# Mutations in a nanobody directed at a Microbacterium ACT domain-containing protein

The target is an ACT domain-containing protein from Microbacterium.

Target sequence: MTRVFEVLVRGRMSPQLAQALDGFTVQARPGGLTSILGPVDDQPRLLGLLGAFDDLHIEVISVNPVPAVQDGSPGQGDAGASARG

Starting nanobody, numbered sequentially along the chain: EVQLVESGGGVVQPGGSLRLSCAASGFTVSGAIMYWYRQAAGIERELIASIISERFINYVDSVKGRFTISRDNSENTMYLQMNSLRAEDTGLYYCAANDYDNDGSEEMYWGQGTLVTVSS

Predicted complex (target, then binder):
């Protein structure tokens, strides 16, 4: 089952690195941070990504699952958990 | 000065194999993100494989299962093992690298390219 995660890291990523992150959306955030958002098919893939960041000394600030898609599908049945900022 | 030098290109029959090398100087391959790109005639250069670290390696679908990226930190060299080569794999193959730094300075460095021709 595919989950969407946001991995927040310190620093800025080049467009080439963003492309190598295969299906992830990379966005600059305030405070010199970078958001890497995208689907992670299973836990080994997520752990591999985090391990690669650690190998490169990329500081991981947070790793959070993202609630289910909002816009375009107004059928929210879950209390509070489906909201996105 | 950062340099990347590709080698190992050549002419090979369909179904054959080649191993490309990308020798790096001016930086340590274990501390860099490294990539293989290829460019066929009349097409933009495309990413085909990348190694962010040994823990996160990506391939495009057209080469998955046939190509293997690796690197040898003691030789400061990245490799691309290409098996089951097809005519559509013909092109100029480039290695590329950038350093990640928390203060955000990322310049992309490119090699000169090595030509791979798959034909009988």
């Amino acid at each position: 089952m595919t989950r969407v995660f946001e991995v927040l890291v310190r620093g800025r990523m080049s467009p080439q690195l963003a492309q190598a992150l295969d299906g992830f959306t990379v966005q600059a955030r305030p405070g010199g941070l970078t958001s890497i958002l995208g689907p992670v098919d299973d836990q080994p893939r997520l752990l591999g990504l985090l391990g690669a960041f650690d190998d490169l000394h990329i500081e991981v600030i947070s790793v959070n699952p993202v609630p289910a898609v909002q816009d375009g599908s107004p059928g929210q049945g879950d209390a509070g958990a489906s909201a996105r900022g | 000065e950062v340099q990347l030098v590709e080698s190992g290109g050549g002419v090979v029959q369909p179904g054959g194999s080649l191993r490309l090398s990308c020798a790096a100087s001016g930086f340590t391959v274990s501390g860099a993100i490294m990539y293989w790109y290829r460019q066929a005639a009349g097409i933009e250069r495309e990413l085909i494989a990348s190694i962010i670290s040994e823990r996160f390696i990506n391939y495009v679908d057209s080469v998955k299962g046939r190509f293997t990226i690796s690197r040898d930190n003691s030789e400061n060299t990245m490799y691309l093992q290409m098996n089951s080569l097809r005519a559509e794999d013909t092109g100029l193959y480039y290695c590329a690298a950038n350093d990640y730094d928390n203060d955000g300075s990322e310049e992309m460095y490119w090699g000169q390219g090595t030509l791979v021709t798959v034909s009988s």

Nothing here has been assayed: all structures and effects on binding are model predictions.

## Round 1: F56M

The F56M mutation is predicted to loosen the binder's hold on the target. In the starting design, which serves as the initial template, F56 of CDR2 rests against target L21, R45, G48 and L49. The methionine variant cannot be placed reliably on the target. Methionine is also hydrophobic, so the loss suggests that this site prefers the breadth and rigidity of a ring. The template keeps F56.

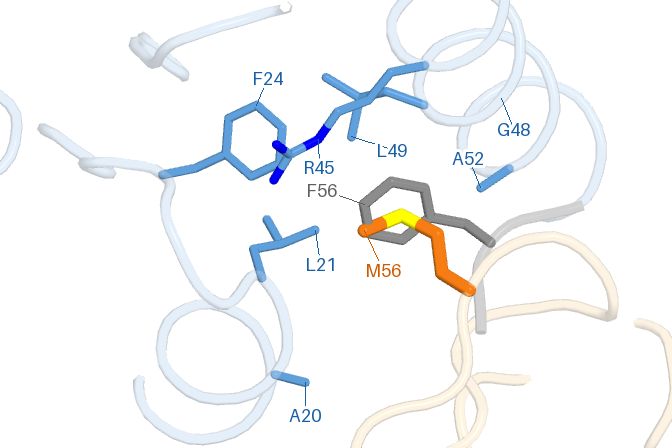
F56M is shown with the old side chain gray, the new one orange and target residues, including L21, F24, R45 and L49, blue. Throughout, dashed lines are the polar contacts of just the one model drawn; the text follows the consensus of the predictions, so the two can differ.

## Round 2: R55D

The R55D variant is expected to bind far less strongly than the template. Binder R55, in CDR2, lies along target G48 and G51 and forms a salt bridge with target D55. No dependable binding mode emerges for the variant, probably because aspartate shortens the side chain and sets one negative charge opposite another. The mutation is dropped.

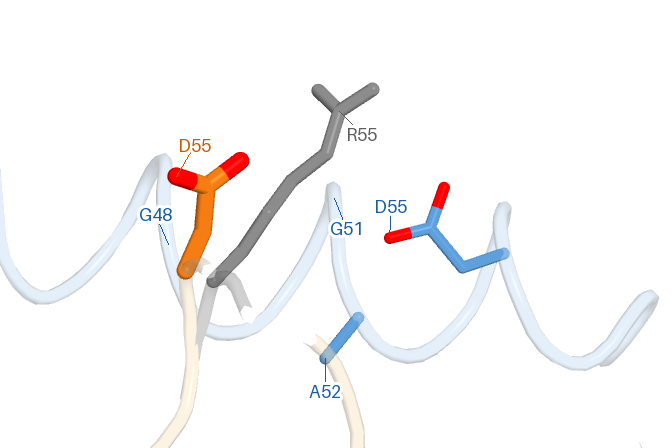
R55D is overlaid on the template's pose beside target G48, G51, A52 and D55.

## Round 3: E106D

Against the target, the E106D variant is predicted to perform better than the template, and it becomes the new template. In CDR3, E106 only grazes target S14, whereas the shorter D106 sits against target Q16.

Hydrogen bonds also appear from binder Y35 to the target Q16 backbone, from binder Y37 to target Q19, and from the binder I57 backbone to target R45. Binder N98 and Y100 lose hydrogen bonds to target S14 and the target R12 backbone, respectively, and binder S53 leaves target A52. Since the charge is unchanged, the gain may reflect a better seating of the whole binder.

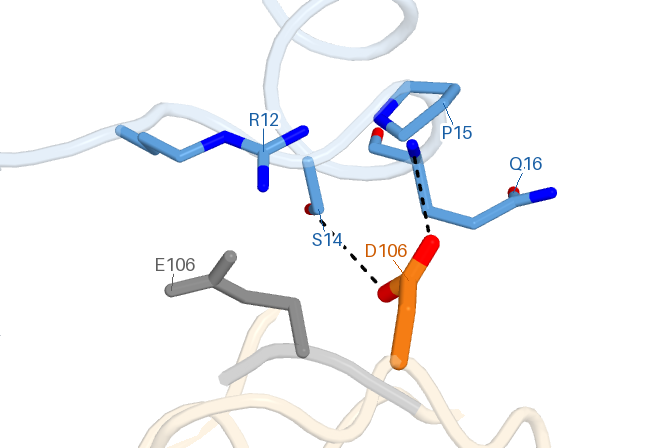
E106D appears alongside target R12, S14, P15 and Q16.

## Round 4: I33T, S53R and R55A

With I33T, S53R and R55A, the binder is computed to bind much more weakly than the template. Binder I33, in CDR1, normally touches target L17 and L56, while binder S53 and R55 hold target D55 through a hydrogen bond and a salt bridge. The variant has no well-defined position on the target. An arginine at 53 apparently fails to offset the other changes, although their effects cannot be separated. None is kept.

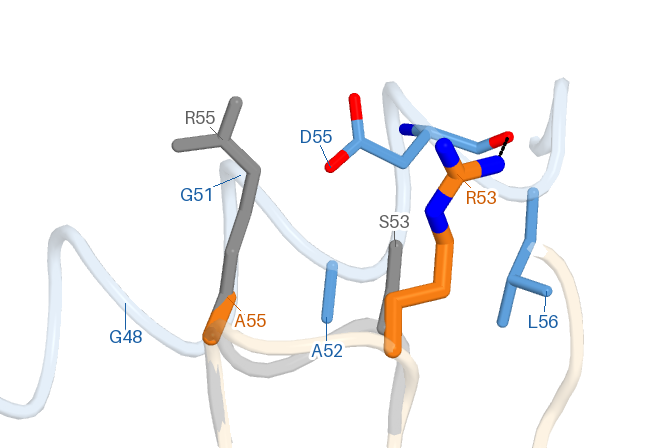
R55A and S53R are shown with target G48, G51, A52, D55 and L56.

## Round 5: N58F

The N58F mutation makes the predicted hold far looser. Binder N58, in CDR2, hydrogen-bonds to target R45 and to the backbone of target A20. Phenylalanine's side chain can make neither bond and needs more room, which may be why the variant finds no convincing fit. N58 stays.

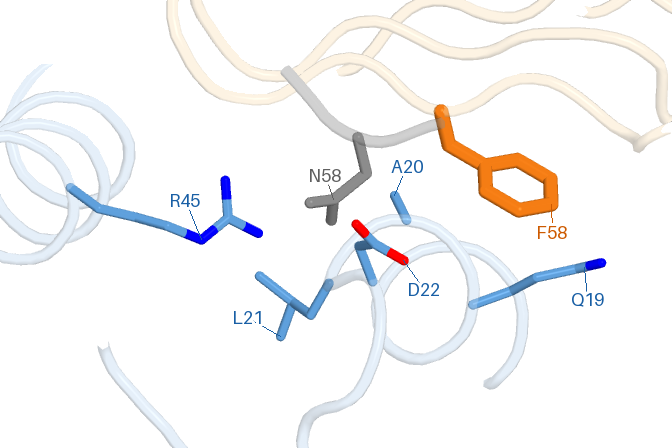
N58F is drawn near target Q19, A20, L21, D22 and R45.

## Round 6: M108L

In the model, the M108L variant seems to bind much less strongly than the template. Binder M108, in CDR3, leans on target Q16, and with leucine the arrangement of the complex becomes uncertain. A branched side chain may fit poorly where flexible methionine can adapt, but this modest contact does not explain the size of the loss. The template is unchanged.

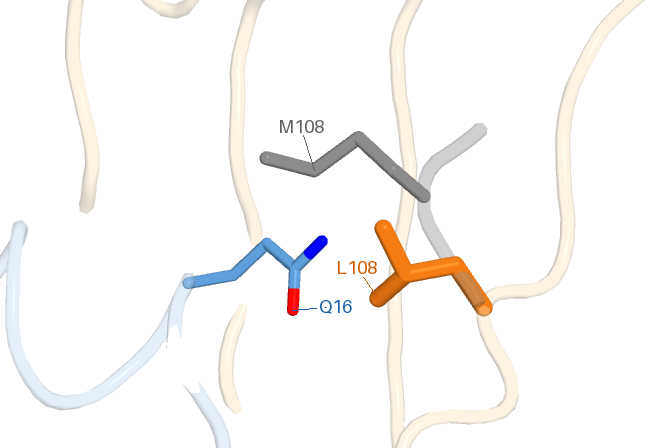
M108L is shown beside target Q16.

## Round 7: Y100V

The Y100V variant is predicted to perform worse than the template. Binder Y100, in CDR3, covers the hydrophobic target residues L17, L56 and I58, whereas valine only brushes L17 and I58. Binder Y37 also loses its hydrogen bond to target Q19, and contact with target A52 passes from binder R55 to S53. Valine probably lacks the reach and broad surface of the ring, and Y100 is retained.

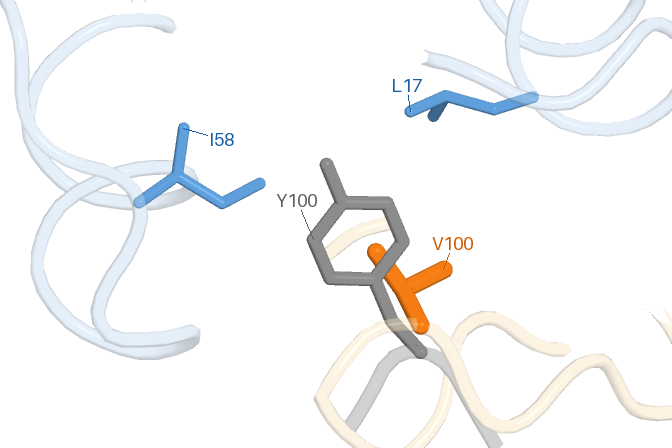
Y100V is shown near target L17 and I58, with the old binder overlaid on the new pose.

## Round 8: S50F, N58Y and D106Q

A binder carrying S50F, N58Y and D106Q is expected to bind far more weakly than the template. Beforehand, binder S50 in CDR2 touches target A20, binder N58 hydrogen-bonds to target R45 and the A20 backbone, and binder D106 meets target Q16. The variant's contacts cannot be assigned with confidence. The new rings may crowd the area around target A20, consistent with N58F, but no mutation is isolated here. All are discarded.

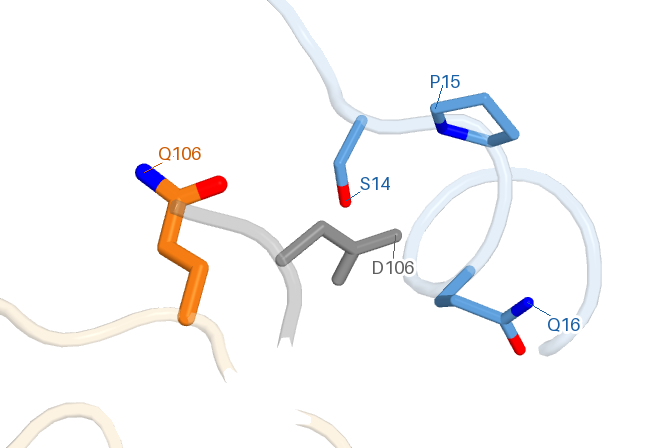
D106Q is superimposed on the template's pose near target S14, P15 and Q16.

## Round 9: Y100L

The Y100L mutation loosens the modelled hold on the target. Tyrosine's contacts with target L17, L56 and I58 give way to a complex with no clear geometry. Leucine is larger than valine yet also falls short, suggesting that this patch favors an aromatic side chain over an aliphatic one. The template keeps tyrosine.

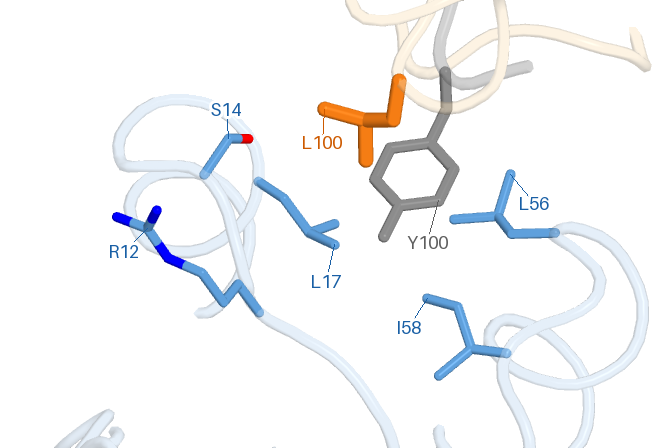
Y100L is overlaid on the template's pose among target R12, S14, L17, L56 and I58.

## Round 10: I57T

The I57T variant is predicted to bind more strongly than the template and replaces it. This CDR2 residue hydrogen-bonds to target R45 through its backbone both before and after the mutation, so the contacts do not explain the gain. Threonine keeps isoleucine's β-branching while being more polar, which may suit a side chain that does not touch the target.

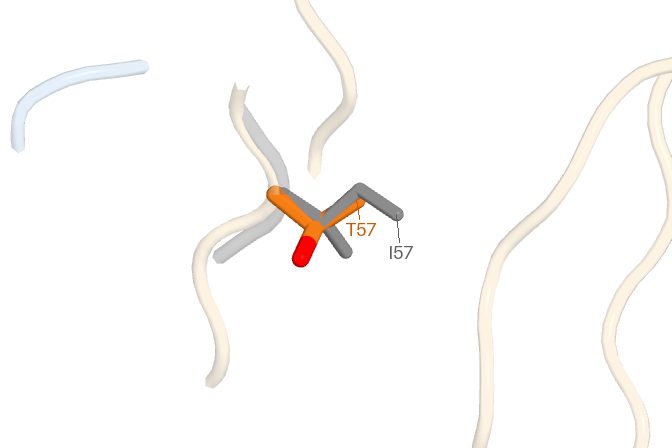
I57T is shown with no target residue close enough to draw.

## Round 11: R55G, G104N and M108Q

The variant combining R55G, G104N and M108Q is computed to perform far worse than the template. Binder R55 supplies the salt bridge to target D55 and binder M108 contacts target Q16, while G104 in CDR3 has no lasting target contact. No reliable complex is obtained after the changes. Single mutations at 55 and 108 are already costly, making these positions the likelier causes. The set is dropped.

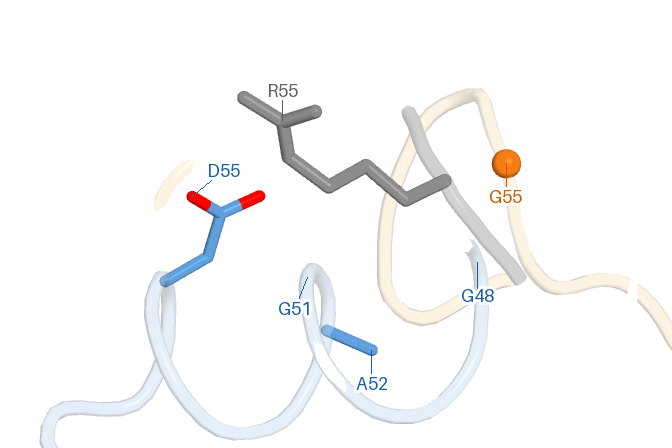
R55G appears with target G48, G51, A52 and D55.

## Round 12: R55V, N98F and D106G

With R55V, N98F and D106G, predicted binding is weaker than the template's. Binder V55 still touches target G48 but lacks arginine's contacts with target G51 and A52 and its salt bridge. In CDR3, F98 meets target Q16 as asparagine does, but G106 loses the backbone hydrogen bond to that residue, and binder M108 parts from it too. Losses at either site could account for the result, and the template stands.

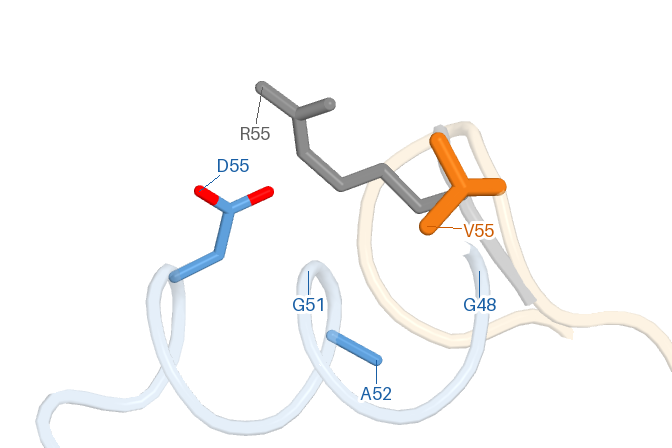
R55V is drawn beside target G48, G51, A52 and D55.

## Round 13: S53M and D101L

Together, S53M and D101L tighten the predicted hold, and both enter the template. In CDR2, M53 gives up serine's hydrogen bond to target D55 but lies against both that residue and target L56. In CDR3, D101 only skims target H57, whereas L101 settles on target L56. Added nonpolar surface around this leucine plausibly helps, though neither mutation can be credited alone.

Elsewhere, binder Y35 gains contact with target Q19, binder L47 shifts from target Q19 to D22, and binder R55 adds packing against target D55. Binder I33 and Y100 lose touch with target L56 and I58, respectively.

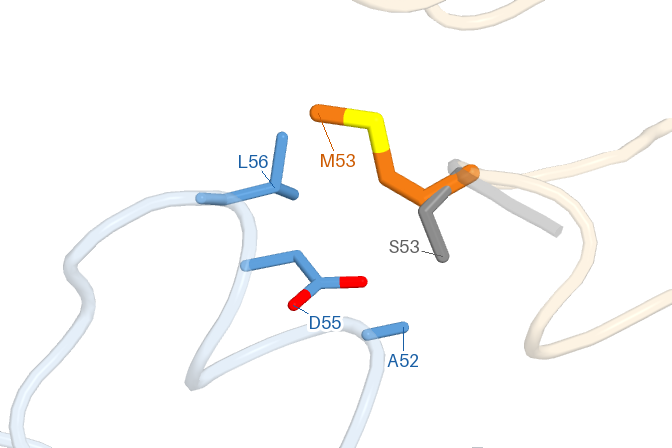
S53M is shown with target A52, D55 and L56.

## Round 14: Y100L

On this updated template, Y100L yields a variant expected to bind much less strongly. Binder Y100 spans target L17 and L56, but leucine reaches only L56, and binder I52 loses its own contact with target L56. The ring therefore seems useful for bridging the target leucines, even with binder L101 alongside it. Y100 remains.

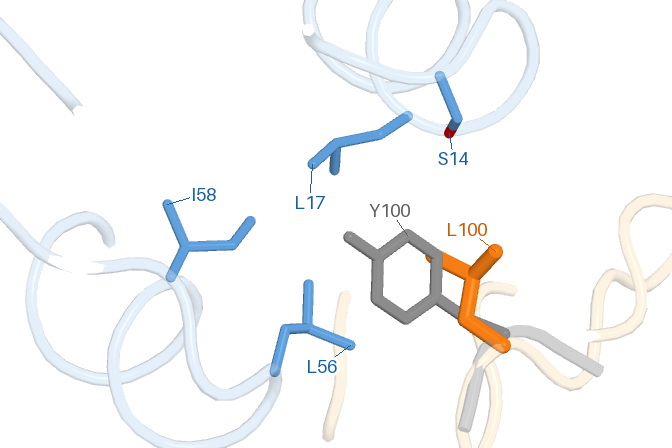
Y100L appears among target S14, L17, L56 and I58.

## Round 15: E54D, N102S and G104N

The variant with E54D, N102S and G104N is predicted to outperform the template, and all three mutations are carried forward. Position 54 lies in CDR2 and the others in CDR3. None has a persistent target contact before or after, so the contacts offer no explanation. An effect on loop shape or flexibility is possible, but it cannot be assigned to any one mutation.

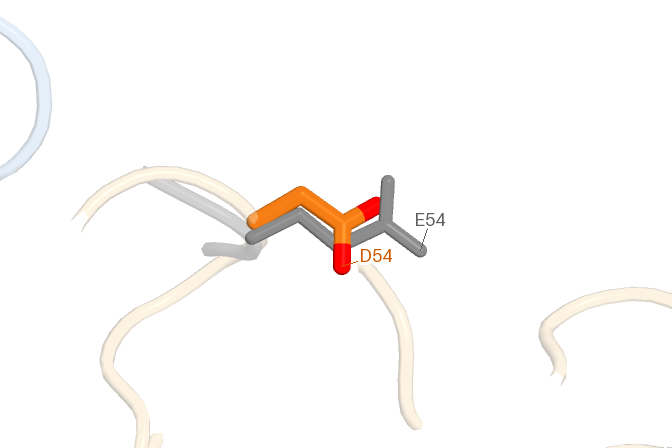
E54D is shown without target residues, none being near enough to include.

## Round 16: S50E, R55D and L101F

The binder bearing S50E, R55D and L101F is modelled as binding far more weakly than the template. Binder S50 fits against target A20 and hydrogen-bonds to its backbone, binder R55 pairs with target D55, and binder L101 contacts target L56 and H57. The variant's placement is unresolved. Charge reversal at 55 may be sufficient, given round 2, so little can be concluded about the other mutations. None is adopted.

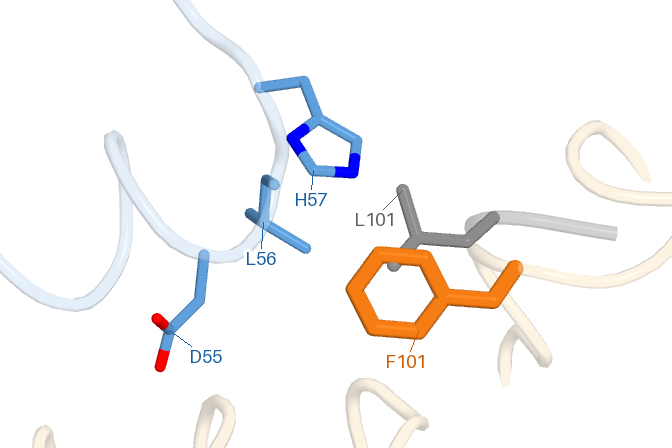
L101F is overlaid on the template's pose beside target D55, L56 and H57.

## Round 17: I33V and I52T

The pair I33V and I52T leaves the predicted hold much looser. In the template, binder I33 touches target L17, and I52 of CDR2 nestles against target A20, A52 and L56. The variant cannot be positioned with any certainty. Both side chains shrink and one becomes polar, which probably leaves this hydrophobic surface poorly covered. Both isoleucines stay.

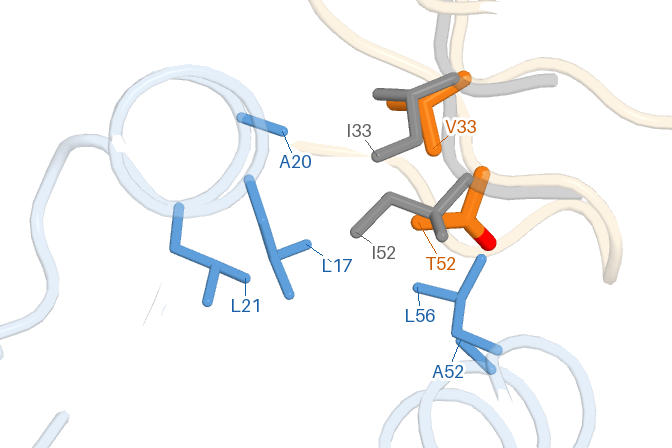
I52T and I33V are superimposed on the template's pose with target L17, A20, L21, A52 and L56.

## Round 18: R55L and D106L

In the prediction, the variant with R55L and D106L binds far less strongly than the template. Binder L55 contacts target G48, G51 and A52 but cannot form the salt bridge to target D55. Binder L106 preserves the backbone hydrogen bond to target Q16, while binder L101 loses contact with target H57. Nonpolar contact seems a poor substitute for the charge pair, although D106L may contribute. Neither mutation is kept.

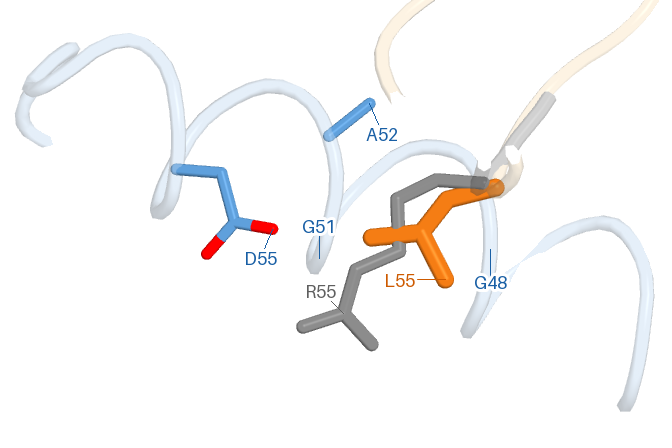
R55L is shown next to target G48, G51, A52 and D55.

## Round 19: F56I, T57V and N58S

The variant with F56I, T57V and N58S is expected to perform far worse than the template. Binder F56 contacts target L21, F24, R45, G48 and L49, of which isoleucine retains only R45 and L49. Binder V57 keeps the backbone hydrogen bond to target R45. Binder S58 merely grazes target A20, D22 and R45, where asparagine forms hydrogen bonds. Binder I52 gains contact with target L21, and binder L47 leaves target D22. The smaller side chains at 56 and 58 are the likeliest causes, and the template is retained.

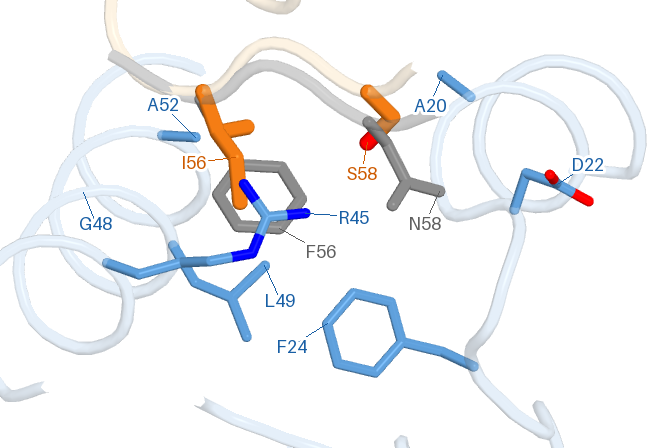
F56I and N58S are drawn with target residues including A20, D22, F24, R45 and L49.

## The best design and what the target favors

The best design is the template from round 15. It carries S53M, E54D, I57T, D101L, N102S, G104N and E106D, and it is predicted to bind far better than the starting nanobody, through a confidently modelled interface.

Final sequence: EVQLVESGGGVVQPGGSLRLSCAASGFTVSGAIMYWYRQAAGIERELIASIIMDRFTNYVDSVKGRFTISRDNSENTMYLQMNSLRAEDTGLYYCAANDYLSDNSDEMYWGQGTLVTVSS

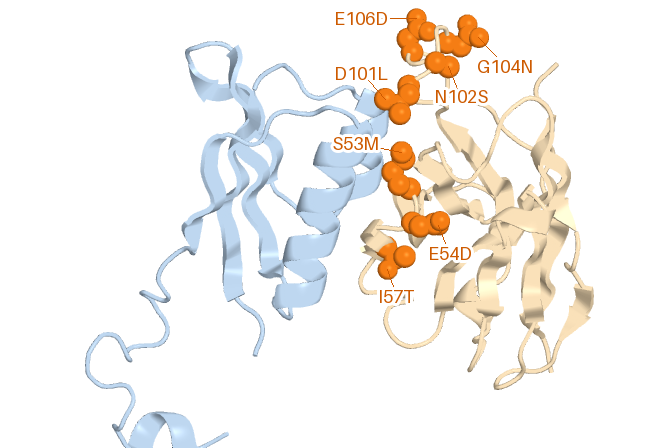
The whole final complex is shown with the target pale blue, the binder pale orange and side chains that differ from the start as orange spheres.

The predictions favor a binder that covers the nonpolar surface of the target's helices. This calls for phenylalanine at binder position 56 against target L21, F24 and L49, and tyrosine at 100 across target L17 and L56. Binder I33 and I52 support this surface, and binder M53 and L101, favored as a pair, add contact around target L56.

The preferred polar contacts are specific. Arginine at binder position 55 pairs with target D55, and asparagine at 58 hydrogen-bonds to target R45 and the backbones of target A20 and D22. Near target Q16, the predictions prefer aspartate at 106 and methionine at 108, with binder Y35 and Y37 bonding to the same helix. Binder T57 and the combination of D54, S102 and N104 are also favored, for reasons the contacts do not reveal.

The predictions argue against removing or reversing the charge at binder position 55, replacing the rings at 56 or 100 with nonaromatic side chains, placing a ring at 58, shrinking 33 and 52 together, or exchanging M108 even for leucine.